# Tuning a minibinder against uroporphyrin-III C-methyltransferase

A tryptophan sits in an arginine-rich loop of our target, uroporphyrin-III C-methyltransferase from Burkholderiales. Facing it is a 63-residue minibinder with two helices. All structures and binding changes here come from computer prediction, with nothing measured in a lab.

Target sequence: MPHAKRKSLKIFVKRAYEDATPEDGYRVLVDRLWPRGRSKEILALGQWARDLAPSAALRKWFGHTPTRWEAFQRRYRLELDAQEQQQRMRSLLADAKGQPITLVYGAKDEEHNQAIVLRDVLSHLSEE

Starting binder: SQELLDLQYRASQEIRLLFYRRKIGLPATKAEVAAFQEKYGEKYEDEYEDELEVEKVRWLAAQ

Here is the predicted structure of the unmutated complex.
Amino acid sequence: MPHAKRKSLKIFVKRAYEDATPEDGYRVLVDRLWPRGRSKEILALGQWARDLAPSAALRKWFGHTPTRWEAFQRRYRLELDAQEQQQRMRSLLADAKGQPITLVYGAKDEEHNQAIVLRDVLSHLSEE
Amino acid sequence: SQELLDLQYRASQEIRLLFYRRKIGLPATKAEVAAFQEKYGEKYEDEYEDELEVEKVRWLAAQ
């Protein structure tokens, strides 16, 4: 009888300015803009999910302002609820082909950025 | 695909070049903008200047 094997799709976040390692698995850039100073070879991406980044309006409004972090998370989750974004996220998960996924981002603030939110959303989606 | 990634990367580098040209007084001509849009399927708009400036400030702060 089939039993639930430990099926841990592991999704990580890593700054674009830290070195890529083989343990990163499928590397996905989730910034709207390419990180300054990083070549394509250095980033070693499987995909640039530019369309999954927060909207321009949301990014400008947030400005990495700590008092806006909670509202940013709510607004970005609402953006990700759109049918098109749900399809993009499911396609991203399929493209990884069972590898770990590492969401690559440029922001200096490692705790208050879009990759943190997207990791949580993707992790939840992968468990459905 | 790696082909799409290559195209996206090249477009991103060319957008930065076009923005830099504007900053030094040599803005892209209408023909160059049209050629960019035809080649990459992506619009080059004044809004990219604002986004690139914000990104530059964030990048400098991250150093």
């Amino acid at each position: 009888m089939p039993h639930a094997k430990r099926k841990s799709l592991k999704i990580f976040v890593k700054r674009a300015y830290e070195d890529a390692t083989p343990e990163d698995g499928y590397r996905v850039l989730v910034d709207r803009l390419w990180p300054r100073g990083r070549s394509k070879e250095i980033l070693a991406l499987g995909q640039w999910a530019r369309d999954l980044a927060p909207s321009a309006a949301l990014r400008k409004w947030f400005g990495h302002t700590p008092t806006r972090w909670e509202a940013f998370q709510r607004r970005y989750r609402l953006e990700l609820d759109a049918q098109e974004q749900q399809q993009r996220m499911r396609s991203l998960l399929a493209d990884a082909k069972g590898q770990p996924i590492t969401l690559v981002y440029g922001a200096k603030d490692e705790e208050h950025n879009q990759a943190i939110v997207l990791r949580d959303v993707l992790s939840h989606l992968s468990e459905e | 695909s790696q082909e799409l990634l290559d195209l996206q990367y090249r477009a991103s580098q060319e957008i930065r070049l076009l923005f830099y040209r504007r900053k030094i007084g040599l803005p892209a001509t209408k023909a160059e903008v049209a050629a960019f849009q035809e080649k990459y399927g992506e619009k080059y708009e004044d809004e990219y200047e604002d986004e690139l400036e914000v990104e530059k400030v964030r990048w400098l702060a991250a150093q």

Each round makes one or more swaps in the parent sequence, the best binder so far.

## Round 1: p.Tyr9Phe/p.Glu42Asn/p.Ala62Trp

Q: Binder Tyr9 rests against target Trp34 and Lys40, Glu42 pairs with target Arg50, and Ala62 touches target Lys108. Would these swaps be worth keeping?

A: Not especially; predicted binding barely changes, and the parent sequence stays. Phe9 keeps both neighbours, while Asn42 loses the salt bridge and Trp62 finds no lasting partner. The binder shifts and its Glu47 takes over Arg50, perhaps compensating.

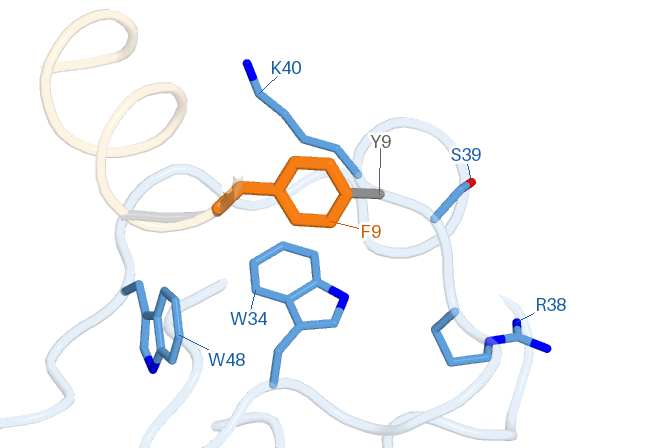
The p.Tyr9Phe swap, old side chain gray and new orange, with target residues including Trp34 and Lys40 in blue. Only one of the repeated predictions is pictured each time, with dashes for its possible hydrogen bonds; the text follows the consensus of the predictions, so the two can differ.

## Round 2: p.Gln2Trp

Q: Binder Gln2, in the first helix, hydrogen-bonds to the backbone of target Leu45. Does tryptophan improve predicted binding?

A: No, predicted binding is far worse, with no reliable placement of the binder. The bulky ring probably cannot reproduce glutamine's hydrogen bond.

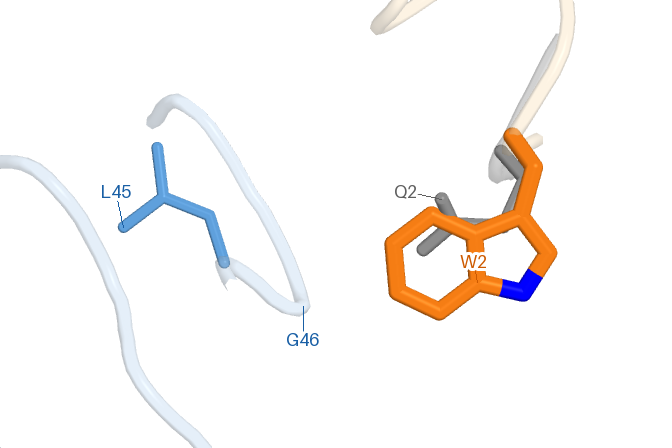
The p.Gln2Trp swap beside target Leu45 and Gly46.

## Round 3: p.Lys56Leu

Q: Binder Lys56, in the second helix, lies against target Arg36. Is leucine expected to improve, impair or maintain binding?

A: It is predicted to improve binding, and joins the parent sequence. Leu56 has no stable contact, but binder Leu5 gains packing against target Trp34, and Asp6 against target Lys40. Removing a positive charge beside arginine may relieve repulsion.

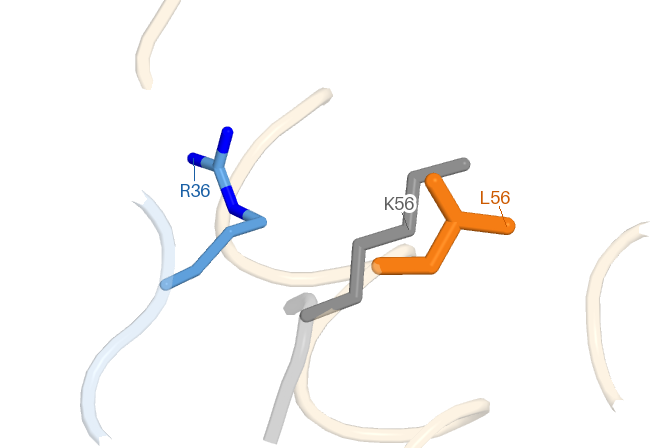
The p.Lys56Leu swap beside target Arg36.

## Round 4: p.Leu26Pro

Q: Leu26, in the binder's loop, has no lasting target contact. Would proline be worth adopting?

A: No, predicted binding declines sharply. The binder's placement becomes uncertain, possibly because proline restricts the backbone and distorts the turn between the helices.

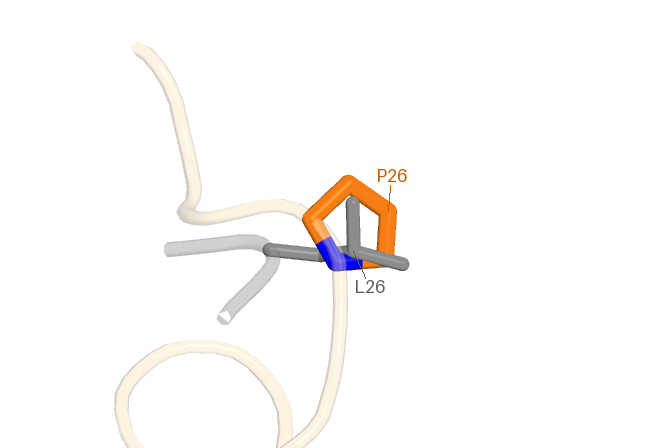
The p.Leu26Pro swap, with no target residue nearby.

## Round 5: p.Asp6Pro/p.Tyr9His

Q: Binder Asp6 forms a salt bridge with target Lys40, and Tyr9 touches target Trp34, Ser39 and Lys40. Does this pair improve predicted binding?

A: No, modelled binding is much worse, and no dependable complex emerges. Proline removes a charge and can break a helix, while histidine offers a smaller ring; either could be responsible.

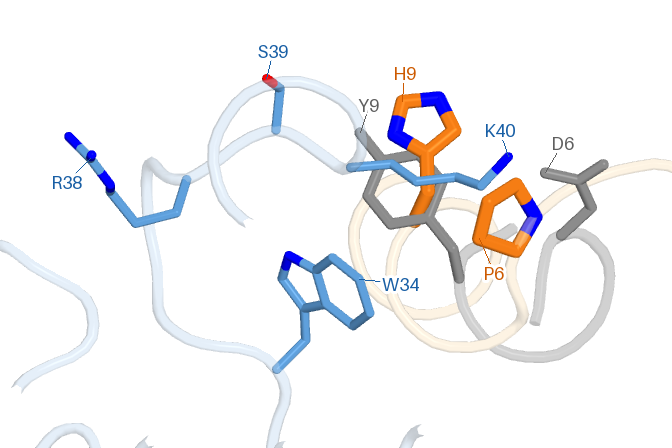
The p.Asp6Pro/p.Tyr9His variant laid onto the earlier pose, near target Trp34, Ser39 and Lys40.

## Round 6: p.Ser12Asn

Q: Binder Ser12 sits against target Trp48. Would you expect asparagine to improve, impair or maintain binding?

A: It is predicted to impair binding greatly. Asn12 touches both target Trp34 and Trp48, while binder Glu51 loses target Leu33. The contacts explain little, though a larger polar group may fit poorly between these rings.

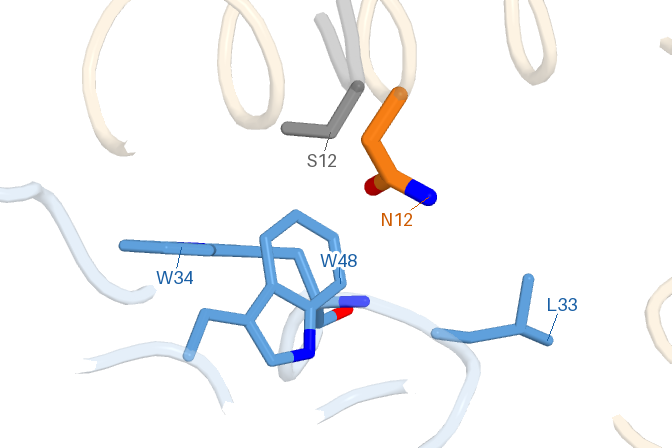
The p.Ser12Asn swap among target Leu33, Trp34 and Trp48.

## Round 7: p.Gln13Glu/p.Glu42Leu

Q: Binder Gln13 grazes target Trp34, and Glu42 pairs with target Arg50. Would these swaps be worth keeping?

A: No, computed binding falls steeply, leaving no trustworthy pose. Losing that salt bridge was tolerated in round 1, so leucine itself or the new charge near Trp34 may be the trouble.

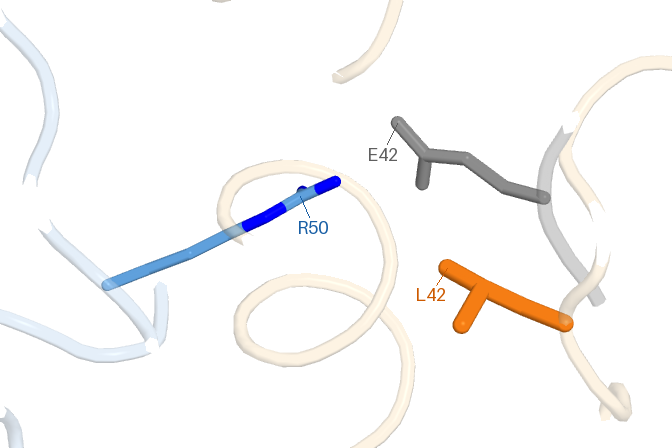
The p.Glu42Leu swap, laid onto the earlier pose, beside target Arg50.

## Round 8: p.Asp6Asn

Q: Binder Asp6 lies against target Lys40, pairing with its charge. Does asparagine improve modelled binding?

A: No, predicted binding is far worse. Asn6 hydrogen-bonds to Lys40, and binder Glu51 gains packing against target Arg59. Since asparagine nearly matches aspartate in shape, the missing charge is the likely cause.

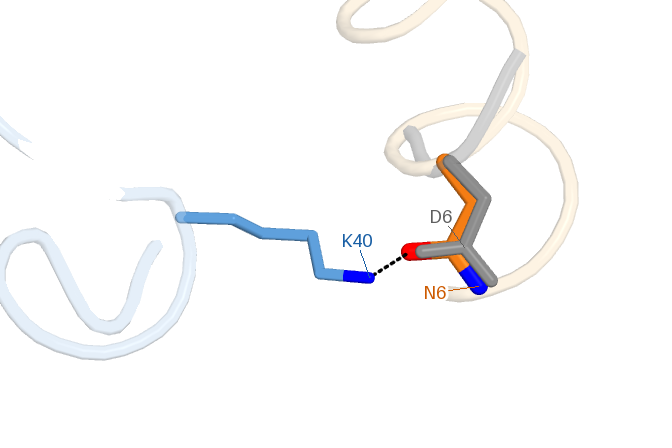
The p.Asp6Asn swap beside target Lys40.

## Round 9: p.Gln2Leu/p.Glu55Tyr/p.Arg58Glu

Q: Binder Gln2 bonds to target Leu45's backbone, Glu55 brushes target Leu33 and Arg36, and Arg58 hydrogen-bonds to target His64. Is this trio expected to improve, impair or maintain binding?

A: It is predicted to impair binding severely; the binder cannot be placed with confidence. Leucine cannot make Gln2's hydrogen bond, echoing round 2, but the other swaps may contribute.

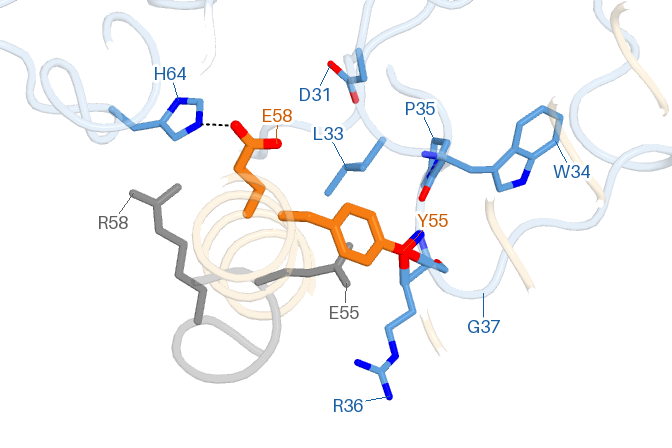
The p.Glu55Tyr/p.Arg58Glu swaps near target Leu33, Arg36 and His64.

## Round 10: p.Pro27Gly

Q: Pro27, in the binder's loop, has no regular target partner. Would glycine be worth adopting?

A: Yes, predicted binding improves, and the swap is carried forward. Gly27 has no partner either, but the pose shifts: binder Leu5 reaches target Trp48, Gln37 engages target Arg36, and Arg16 gives up contacts with target Trp34 and Arg36. A more flexible loop may let the helices settle differently.

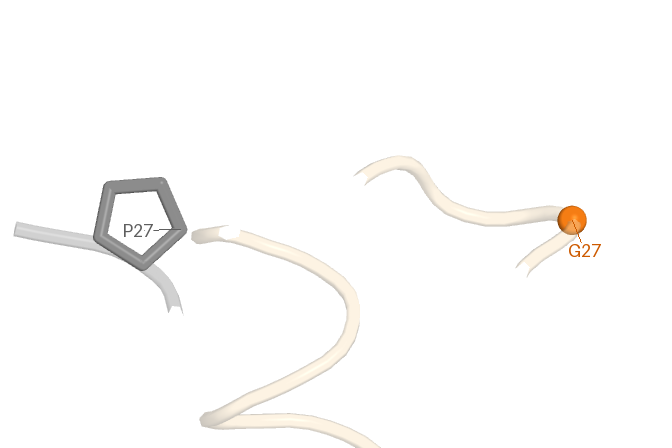
The p.Pro27Gly swap, with the old binder laid onto the new pose and no target residue nearby.

## Round 11: p.Glu3Lys/p.Lys30Glu

Q: Neither binder Glu3 nor Lys30 consistently touches the target. Does reversing their charges improve computed binding?

A: No, the prediction is roughly neutral, so the parent sequence stays. The pose shifts and contacts are traded elsewhere, but neither new residue engages. The unchanged net charge may explain the tolerance.

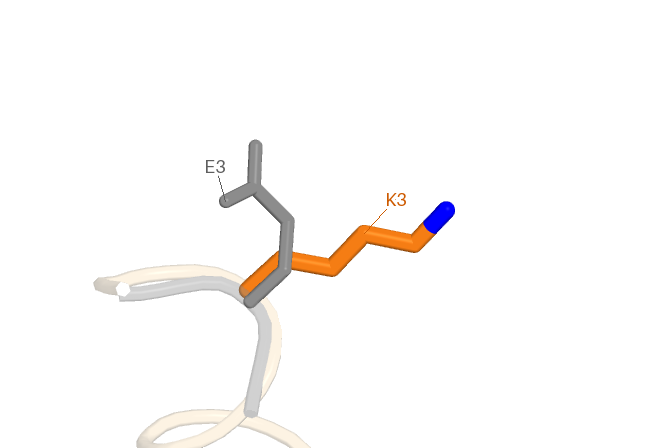
The p.Glu3Lys swap, with no target residue nearby.

## Round 12: p.Leu18Lys

Q: Binder Leu18, in the first helix, makes no stable target contact. Would you expect lysine to improve, impair or maintain binding?

A: It is predicted to maintain binding, and the parent sequence is unchanged. Lys18 also lacks a partner, and losses elsewhere, including binder Leu5 against target Trp48, apparently cost little.

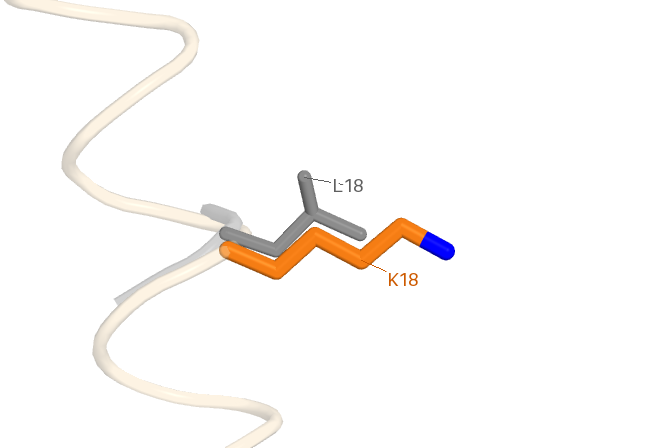
The p.Leu18Lys swap, with no target residue nearby.

## Round 13: p.Asp6Gln

Q: Binder Asp6 still forms its salt bridge with target Lys40. Would glutamine be worth keeping?

A: No, predicted binding drops steeply, with no convincing arrangement of the complex. Like asparagine and proline, glutamine is uncharged, which again points to the salt bridge.

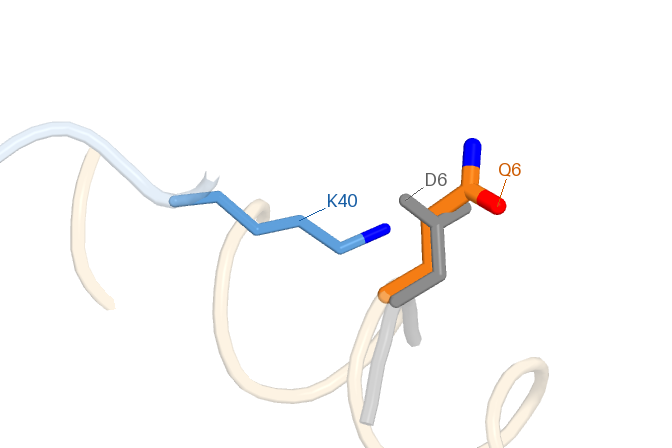
The p.Asp6Gln swap beside target Lys40.

## Round 14: p.Tyr48Ser

Q: Binder Tyr48, in the second helix, leans on target Leu33. Does serine improve predicted binding?

A: No, modelled binding is far worse. Ser48 loses the contact, the pose shifts, and binder Glu42 parts from target Lys108. Serine is probably too small and polar to cover the leucine.

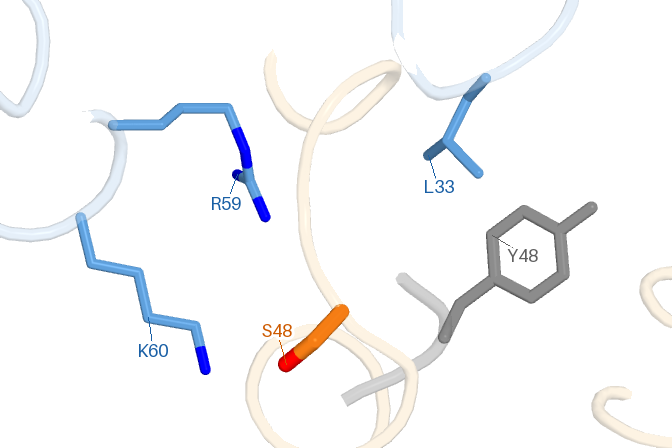
The p.Tyr48Ser swap near target Leu33, Arg59 and Lys60.

## Round 15: p.Leu18Lys/p.Tyr48Phe/p.Leu52Phe

Q: Binder Leu18 has no lasting target partner, Tyr48 touches target Leu33, and Leu52 skims target Arg32, Leu33 and Arg50. Are these swaps expected to improve, impair or maintain binding?

A: They are predicted to improve it, and all three enter the parent sequence. Phe48 keeps target Leu33, while Phe52 settles against target Leu33 and Trp48. Lys18 remains unengaged and was neutral alone, suggesting that the rings matter, though this round cannot separate them.

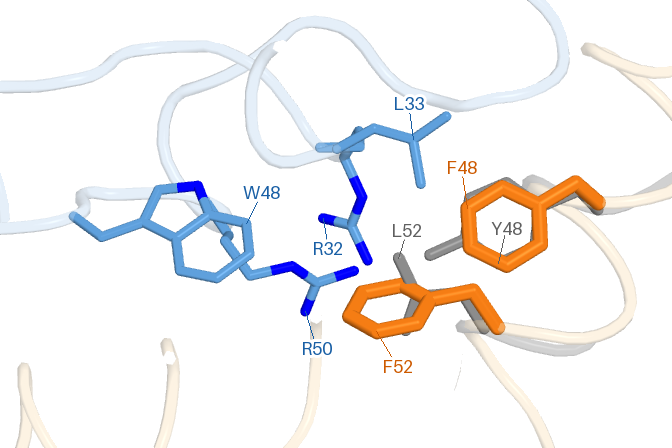
The p.Tyr48Phe/p.Leu52Phe swaps near target Arg32, Leu33, Trp48 and Arg50.

## Round 16: p.Phe52Leu

Q: Binder Phe52 spans target Leu33 and Trp48. Would a return to leucine be worthwhile?

A: No, predicted binding declines, so Phe52 stays. Leu52 reaches only Leu33, and binder Leu5 loses target Trp34. This reversal isolates a contribution from phenylalanine, probably through its longer reach.

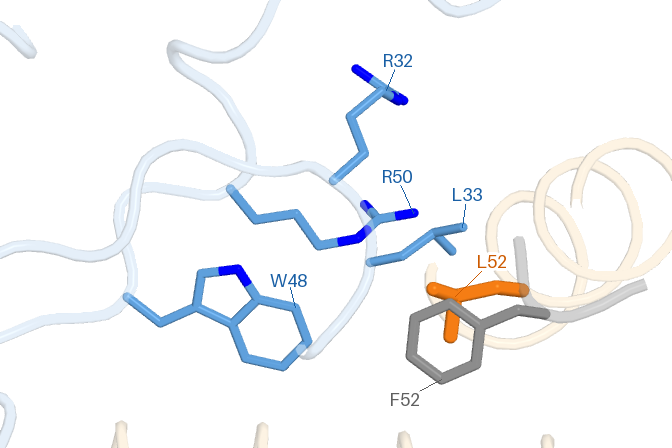
The p.Phe52Leu swap near target Leu33 and Trp48.

## Round 17: p.Ile15Leu/p.Val57Pro

Q: Binder Ile15 and Val57, one in each helix, lack lasting target contacts. Does this pair improve modelled binding?

A: Yes, predicted binding improves, and both are kept. Neither new residue engages the target, although binder Glu45 gains packing against target Arg36. The contacts do not clearly explain the gain, and neither swap is tested alone.

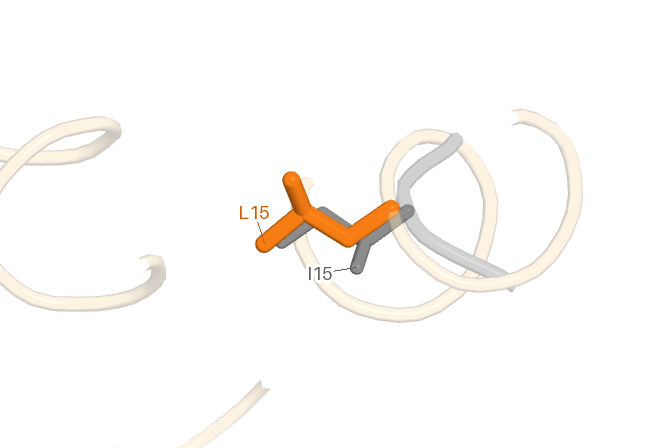
The p.Ile15Leu swap, with no target residue nearby.

## What the target wants

The overall best design comes from round 17 and carries p.Ile15Leu/p.Leu18Lys/p.Pro27Gly/p.Tyr48Phe/p.Leu52Phe/p.Lys56Leu/p.Val57Pro. Its interface is confidently modelled, and its predicted binding is far better than the starting binder's.

Final binder: SQELLDLQYRASQELRLKFYRRKIGLGATKAEVAAFQEKYGEKYEDEFEDEFEVELPRWLAAQ

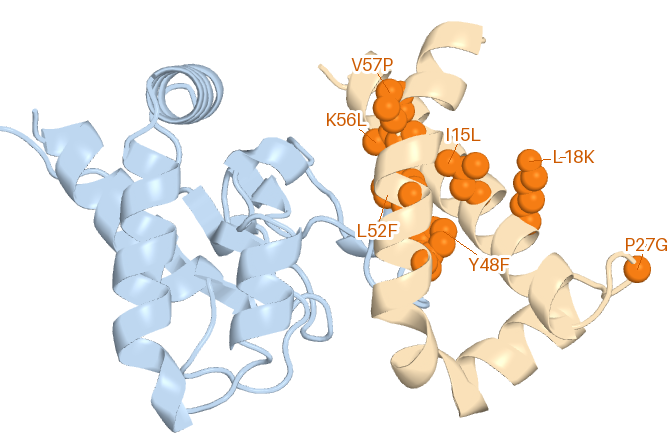
The final complex, target pale blue and binder pale orange, with side chains that differ from the start as orange spheres.

On the binder's first helix, the predictions favor glutamine at position 2 for the backbone of target Leu45, negatively charged aspartate at 6 for target Lys40, and a small serine at 12 against target Trp48. Binder Leu5 and an aromatic ring at 9 cover target Trp34, whose backbone hydrogen-bonds to binder Arg16.

On the second helix, they favor aromatic rings at 48 and 52 over target Leu33, the latter also reaching target Trp48, and leucine over lysine at 56. Around this hydrophobic patch, binder Glu42, Glu45, Asp46, Glu49, Asp50 and Glu53 form salt bridges with the target's arginines and lysines, though none is tested alone.

The predictions argue against neutralizing binder Asp6, replacing Gln2, enlarging Ser12 or removing the ring at 48. Even away from the interface, they prefer a binder loop with glycine at 27 and no proline at 26.